Interviewer: Which surface of this bacterial lipoyl-binding domain-containing protein does the nanobody cover?

The target is: MGRVALEGAALSLRAPMPGLVLRVLVAEGEQVHPGRPLVVIEAMKMENELRAAGAGLVRRVLVAPGDAVEKGALLVELGPGAR

The starting binder is: QVQLVESGGGLVQAGDSLRLSCAASGRTFSDYFMGWFRQALGKEREFVAVIKGVGDITYYTDSVKGRFTISRDNAKNTVYLQMNSLKPEDTAVYYCARLRGIRRYSEVSPSNVDYWGQGTQVTVSS

Computed backbone of the complex, before any changes:
């Protein structure tokens, strides 16, 4: 019961630093593997490609191009990869 | 600055096929979802098809499923729309589009587009 909720949170992509969302490279319903680029943000005048930490299903995309994000902001929610 | 240049439009008869091409300039073409939209006279621009930047995921509006195929060649920075079994209701200006991101494939709209091509006319006579 608690495992399922924690798995989603553990797999999800969060901003490692403040930035501006430039591109979103995946959409809801996609299956991703570890290392898959998911979102590009601009931070410190550089493009930063943010990648999946593990395999999973994209459950929600919570940001759009043009959004400003803070460190730790949830960008892409991942869930169990069976679907 | 990104430019998208469509080609391949024309006047054809119902039942014919056409293949549209869109050459894109700019870096990182493979990062972007690419799409085709169309606008018939007196109507709003509407979604036709979208393709993911890398890989094989595509999505189509219902009226073209089974007849149209979107594809891309990332080495040539080009996206294609193969249009088979054309009908008079397919008559429209077809626009290539670049998208910075989408939430879900079933909800692609003009609001997702950051750059449009100039358009190419497709006219299908009965």
């Amino acid at each position: 019961m608690g495992r399922v909720a924690l798995e989603g949170a553990a797999l999800s992509l969060r901003a490692p630093m403040p930035g501006l969302v430039l591109r979103v490279l995946v959409a809801e319903g996609e299956q991703v593997h570890p290392g898959r680029p998911l979102v590009v943000i601009e931070a410190m005048k550089m493009e930063n490609e943010l990648r999946a930490a593990g395999a999973g299903l994209v459950r929600r995309v919570l940001v759009a191009p043009g959004d400003a994000v803070e460190k730790g902001a949830l960008l892409v929610e991942l869930g169990p990869g069976a679907r | 600055q990104v430019q998208l240049v469509e080609s391949g439009g024309g006047l054809v008869q119902a039942g014919d096929s056409l293949r549209l091409s869109c050459a894109a300039s700019g870096r990182t073409f493979s990062d972007y979802f690419m799409g085709w939209f169309r606008q018939a006279l007196g109507k709003e621009r509407e979604f036709v098809a979208v393709i993911k930047g890398v890989g094989d995921i595509t999505y189509y509006t219902d009226s073209v499923k089974g007849r149209f195929t979107i594809s891309r060649d990332n080495a040539k920075n080009t996206v294609y729309l193969q249009m088979n079994s054309l009908k008079p209701e397919d008559t429209a200006v077809y626009y290539c589009a670049r998208l910075r991101g989408i939430r879900r494939y079933s909800e692609v709209s003009p609001s997702n587009v950051d750059y449009w091509g100039q358009g190419t006319q497709v006219t299908v006579s009965s």

Designer: It covers a hydrophobic stretch of strand and loop, target Val24 to Ala27, flanked by Arg23, Glu28 and Glu30, with Pro65 nearby. All three binder recognition loops, CDR1 to CDR3, touch it. Numbering is sequential along each chain. The structures and effects here are a model's predictions, plausible but unverified.

Interviewer: What do the binder mutations I102V and Y105R do?

Designer: Predicted binding is much weaker. Both original CDR3 residues rest against target Ala27, and Tyr105 hydrogen-bonds to target Glu30. A smaller valine and a flexible arginine may lose that fit, though the mutant cannot be placed reliably.

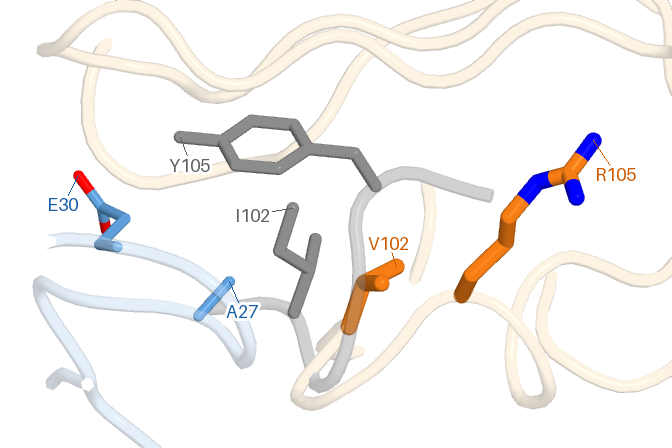
I102V and Y105R, with old side chains gray, new ones orange, and target Ala27 and Glu30 blue. Only one of the repeated predictions is pictured each time, with dashes for its possible hydrogen bonds; the discussion ignores those that don't recur across predictions.

Interviewer: And F33M with V54N?

Designer: This pair also gives much weaker predicted binding. Phe33 in CDR1 covers target Leu25 and Val26, while Val54 in CDR2 has no stable contact. Losing the ring may cost packing in this setting.

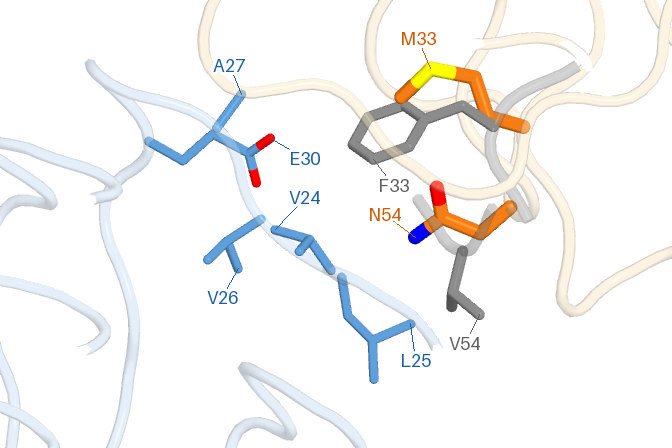
F33M and V54N beside target Val24 to Ala27 and Glu30.

Interviewer: What about R100L and G101V in CDR3?

Designer: Binding is predicted to be far weaker. Arg100 lies against target Pro65 and forms a backbone-to-backbone hydrogen bond with target Val24. Gly101 grazes both, so a branched valine might crowd that bond.

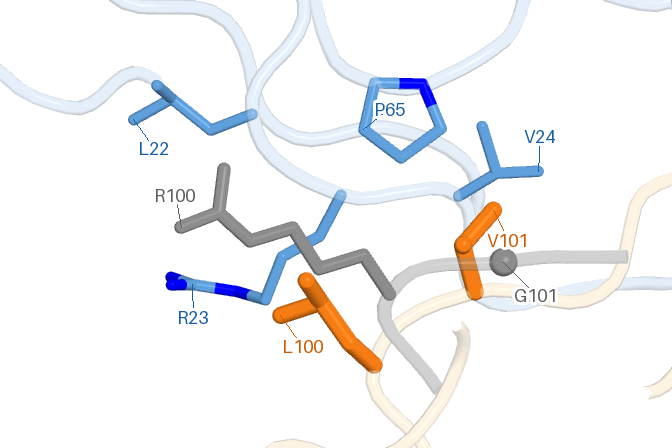
R100L and G101V near target Leu22 to Val24 and Pro65.

Interviewer: How does I102Y with D114E fare?

Designer: Predicted binding is stronger, making this the baseline for further mutations. Asp114 has no steady partner, but the longer Glu114 forms a salt bridge with target Arg23, plausibly helping. Tyr102 only brushes the target. The binder shifts, adding packing on target Leu25 and Ala27, while its Asp31 loses a salt bridge to Arg23 and its Arg103 loses hydrogen bonds to the target backbone.

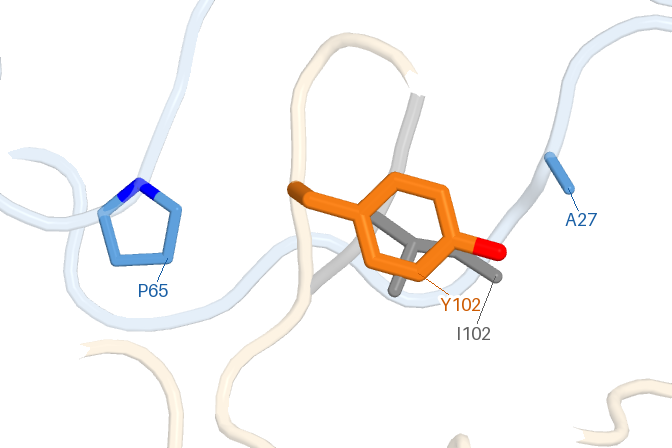
I102Y with target Ala27 and Pro65.

Interviewer: What follows from F33P and G101Y?

Designer: Much weaker predicted binding, with no dependable pose. Proline probably cannot replace Phe33 across target Leu25 to Ala27, and tyrosine may be too bulky beside target Val24.

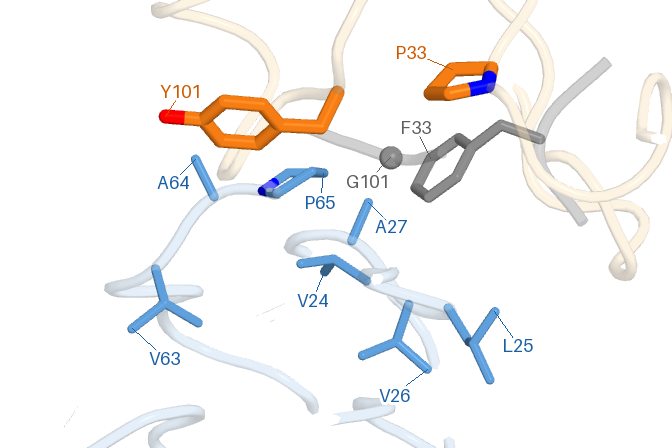
F33P and G101Y near target Val24 to Ala27 and Pro65.

Interviewer: And Y59F with Y102H?

Designer: Modelled binding weakens sharply. Binder Tyr59, in CDR2, has no stable contact and Tyr102 only light ones, so the contacts don't explain it.

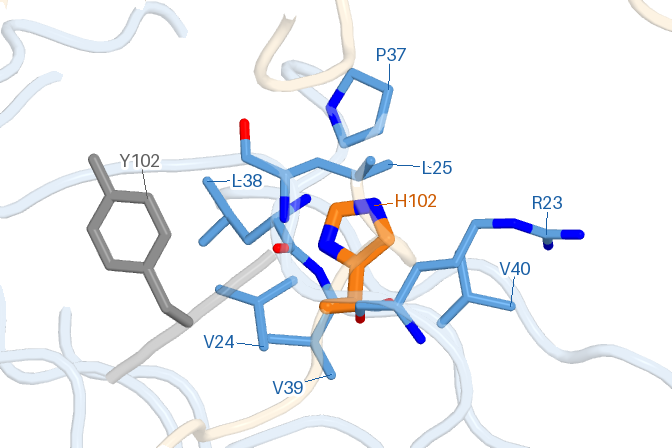
Y102H overlaid on the baseline pose, with target Arg23 to Leu25 and Pro37 to Val40.

Interviewer: What happens with K52S, I57V and Y105P?

Designer: They strengthen predicted binding and join the baseline. Lys52 bonds to target Glu30 and the Leu25 backbone, but sits near the positive Arg36. Serine gives up those bonds, yet may relieve repulsion. Val57 keeps the packing on Glu30, and binder Tyr102 settles against target Ala27. Position 105 has no steady contact before or after.

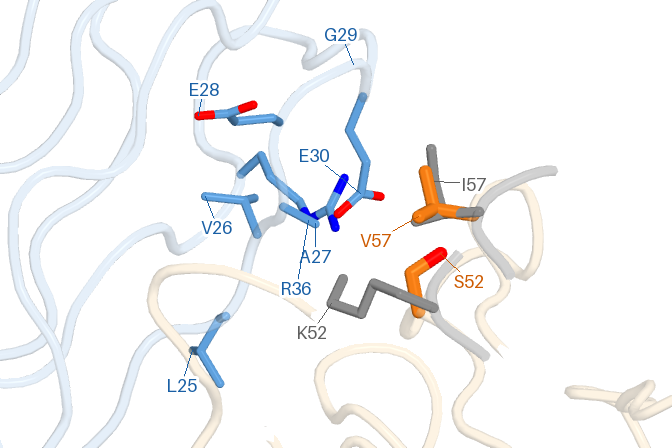
K52S and I57V beside target Leu25 to Glu30 and Arg36.

Interviewer: How about F33Y and G101P?

Designer: Predicted binding is far weaker. Tyrosine adds a hydroxyl where Phe33 meets target Leu25 to Ala27, and proline restricts the backbone near target Val24. Either could disturb the fit.

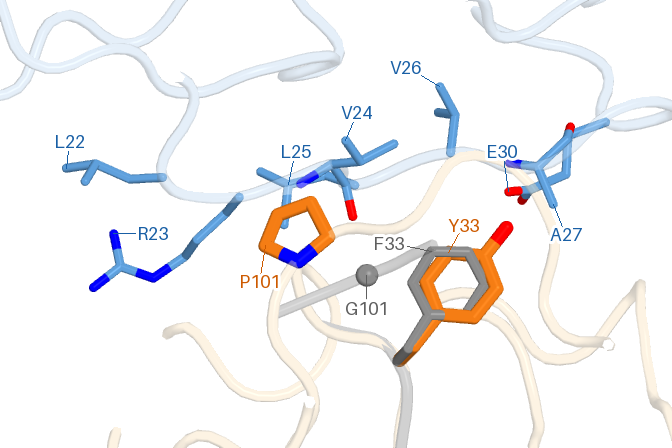
F33Y and G101P on the baseline pose, with target Leu22 to Ala27 and Glu30.

Interviewer: And D31P with Y32F in CDR1?

Designer: Predicted binding is about unchanged, so the baseline stays. Phe32 keeps tyrosine's packing on target Arg23 and Leu25, suggesting the hydroxyl is dispensable. Pro31 removes a negative charge near target Glu49, and binder Ser52 gains a hydrogen bond to target Glu30, without net benefit.

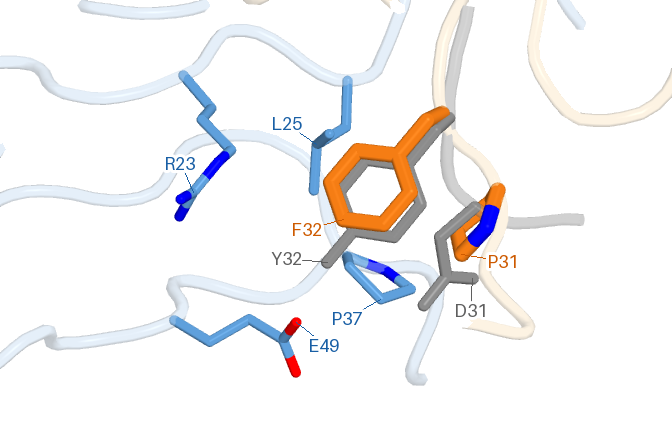
D31P and Y32F with target Arg23, Leu25, Pro37 and Glu49.

Interviewer: What do D31A, Y32P and Y102L do?

Designer: They make computed binding much weaker. Pro32 loses the ring's contacts with target Arg23 and Leu25, Leu102 leaves target Ala27, and Ala31 merely skims Leu25. The lost packing probably outweighs new hydrogen bonds from binder Ser30 and Ser52.

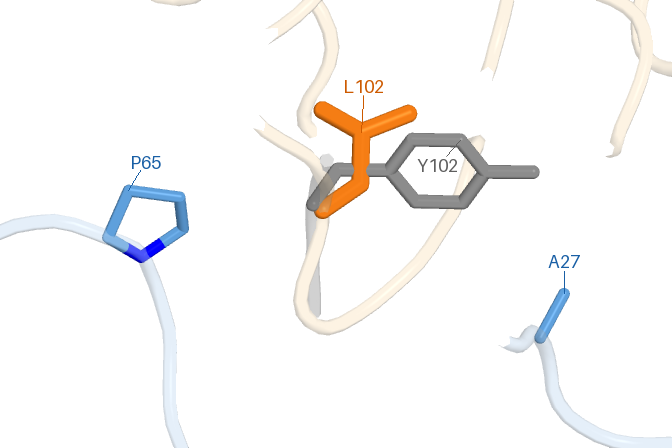
Y102L with target Ala27 and Pro65.

Interviewer: And D56E with R103L?

Designer: Much weaker binding is predicted. Glu56 retains a negative charge that already sits near target Glu30, while leucine may not reproduce Arg103's long reach along target Leu62 to Ala64.

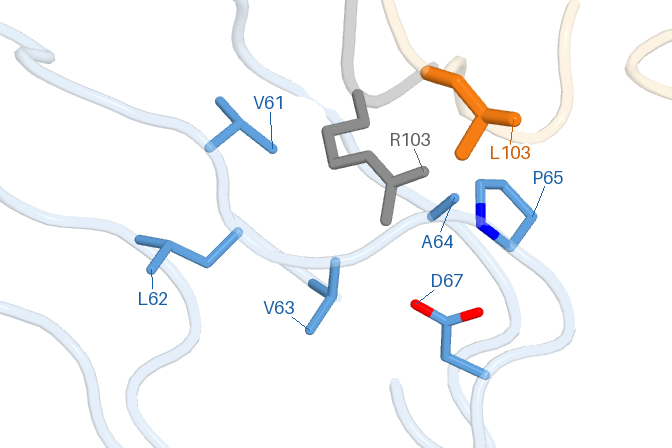
R103L on the baseline pose, with target Val61 to Pro65 and Asp67.

Interviewer: Where do V57L and G101L lead?

Designer: To far weaker predicted binding. Both add bulk, where Val57 meets target Glu30 and where Gly101 approaches target Val24 and Pro65. Crowding is plausible, but there is no reliable pose to show it.

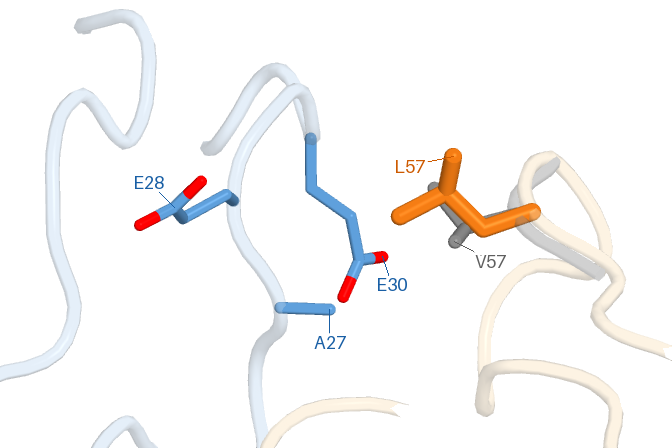
V57L on the baseline pose, with target Ala27, Glu28 and Glu30.

Interviewer: What about R100L, Y102D and E114M?

Designer: Expected binding is much weaker. Methionine cannot keep the salt bridge to target Arg23, aspartate replaces a ring on target Ala27 with a charge, and leucine may alter the packing on target Pro65.

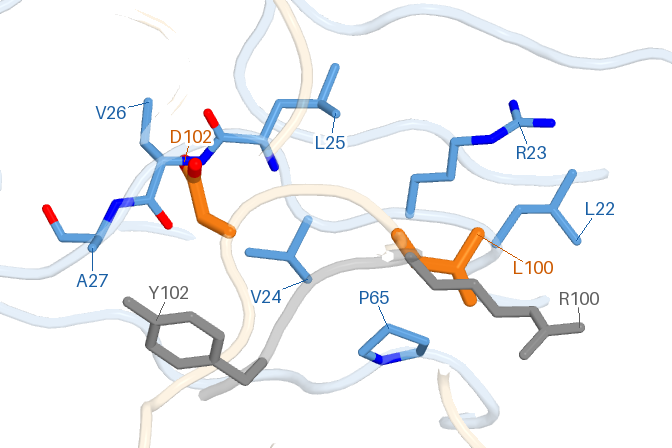
R100L and Y102D on the baseline pose, with target Leu22 to Ala27 and Pro65.

Interviewer: And V57N with E114Q?

Designer: Predicted binding weakens greatly. Glutamine has glutamate's length without the charge that attracts target Arg23, and polar asparagine may pack less well than valine against target Glu30.

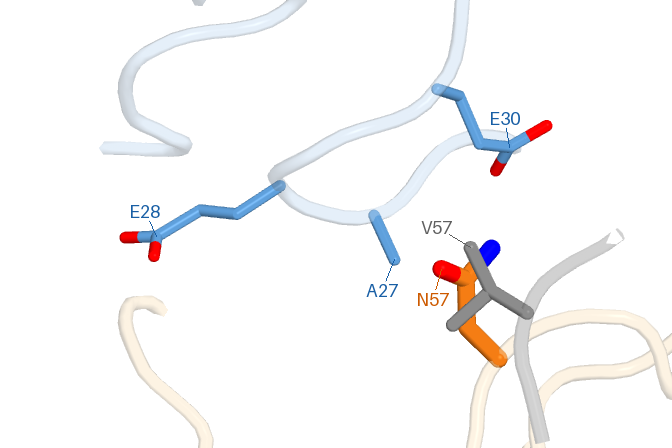
V57N beside target Ala27, Glu28 and Glu30.

Interviewer: How do D31E, G101S and P110A fare?

Designer: The mutant's predicted binding is far weaker. Glu31 keeps the charge that sits near target Glu49, and even serine may hinder the backbone beside target Val24. Binder Pro110 has no steady contact, though it could shape CDR3.

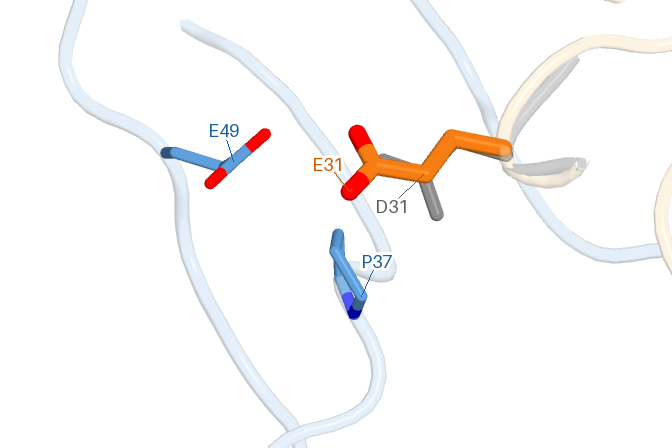
D31E on the baseline pose, with target Pro37 and Glu49.

Interviewer: What do F33M and V54N do on the current baseline?

Designer: Here predicted binding is stronger, and both are kept. Val54 hardly reaches the target, whereas Asn54 packs against target Glu30, hydrogen-bonds to it through its own backbone, and bonds to the target Gln31 backbone. Met33 holds target Val26 and Ala27 but releases Leu25. Binder Val57 spreads onto target Ala27 and Gly29, while binder Tyr32 leaves Arg23. This pair does poorly on the starting design, so the intervening mutations evidently matter; perhaps the smaller Ser52 lets CDR2 approach differently.

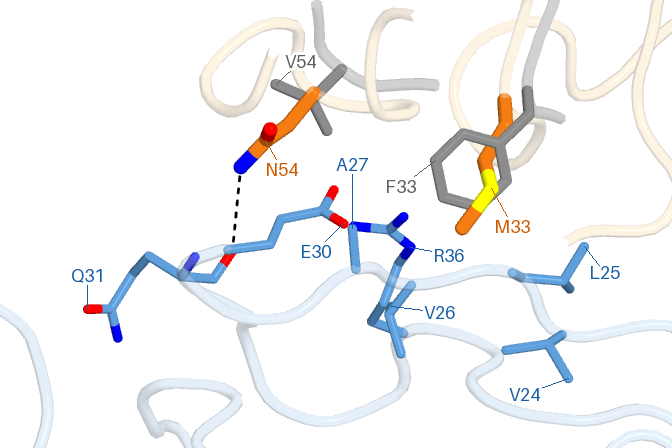
F33M and V54N with target Val24 to Ala27, Glu30, Gln31 and Arg36.

Interviewer: And G101M with E114D?

Designer: Binding comes out much weaker in the prediction. Aspartate keeps the charge but may fall short of target Arg23, while methionine could crowd target Val24 and Pro65.

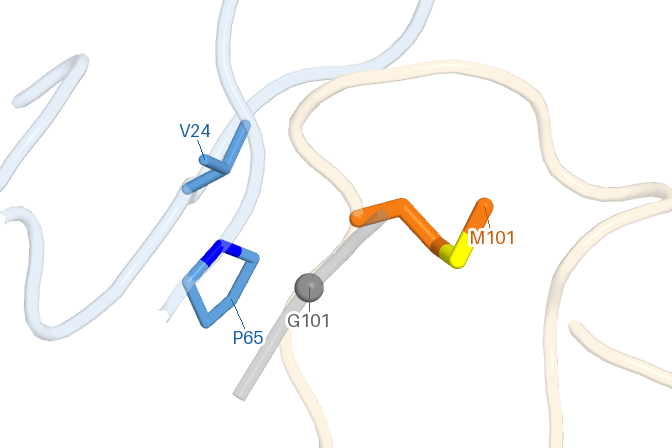
G101M on the baseline pose, with target Val24 and Pro65.

Interviewer: What about M33F, N54I and E114A?

Designer: Predicted binding is far weaker. Isoleucine's side chain cannot hydrogen-bond to target Gln31, and alanine cannot pair with target Arg23. Phe33 serves in earlier baselines, making it a less likely cause.

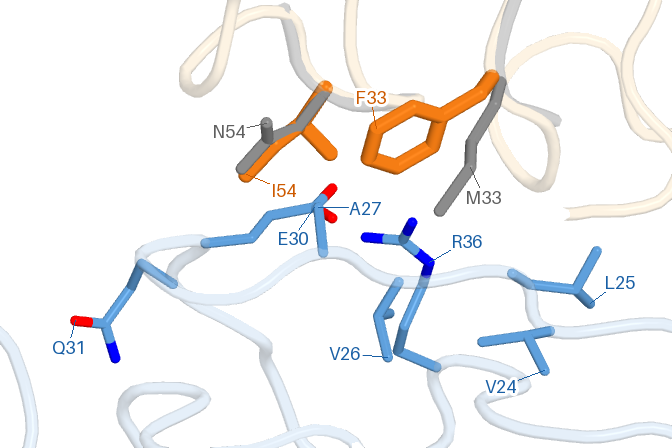
M33F and N54I on the baseline pose, with target Val24 to Ala27, Glu30 and Gln31.

Interviewer: And V57I with E114A?

Designer: These greatly weaken predicted binding. Isoleucine enlarges a side chain lying against target Ala27, Gly29 and Glu30, but earlier baselines tolerate it. Losing the Arg23 salt bridge seems the likelier reason.

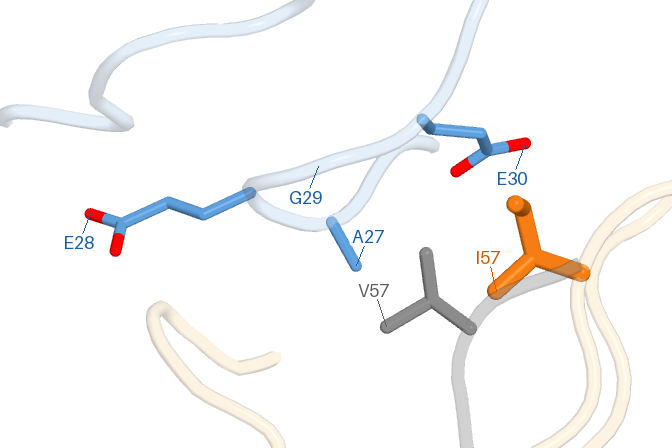
V57I beside target Ala27 to Glu30.

Interviewer: Which design is best overall?

Designer: The one carrying F33M, K52S, V54N, I57V, I102Y, Y105P and D114E, with much stronger predicted binding than the start and a confidently modelled interface.

Its sequence is: QVQLVESGGGLVQAGDSLRLSCAASGRTFSDYMMGWFRQALGKEREFVAVISGNGDVTYYTDSVKGRFTISRDNAKNTVYLQMNSLKPEDTAVYYCARLRGYRRPSEVSPSNVEYWGQGTQVTVSS

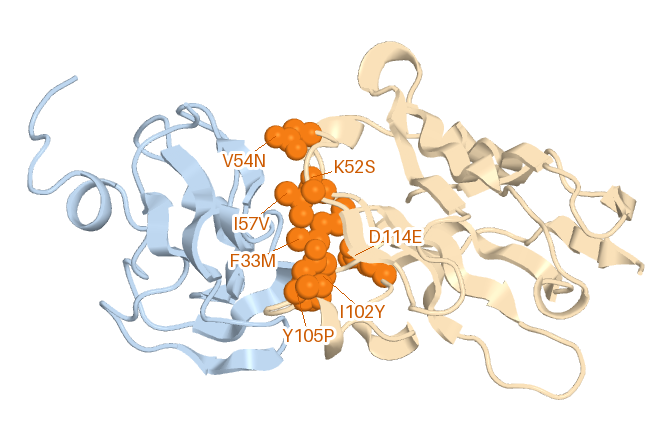
The final complex, with the target pale blue, the binder pale orange and mutated side chains as orange spheres.

Interviewer: What does this target want from a binder?

Designer: The predictions favor hydrophobic cover for target Leu25 to Ala27: an aromatic ring at binder position 32, methionine at 33 and tyrosine at 102. Around target Glu30, they favor a small Ser52, a hydrogen-bonding Asn54 and a compact Val57, with the Met33 and Asn54 pair helping only in the later setting. In CDR3, they favor Glu114, with the charge and reach for target Arg23, alongside Arg100 on target Val24 and Pro65, and Arg103 on target Leu62 and Val63.

They argue against replacing binder Gly101, shortening or neutralizing Glu114, or putting proline at 32 or 33. Every mutant combines mutations, so each single-position preference remains an inference.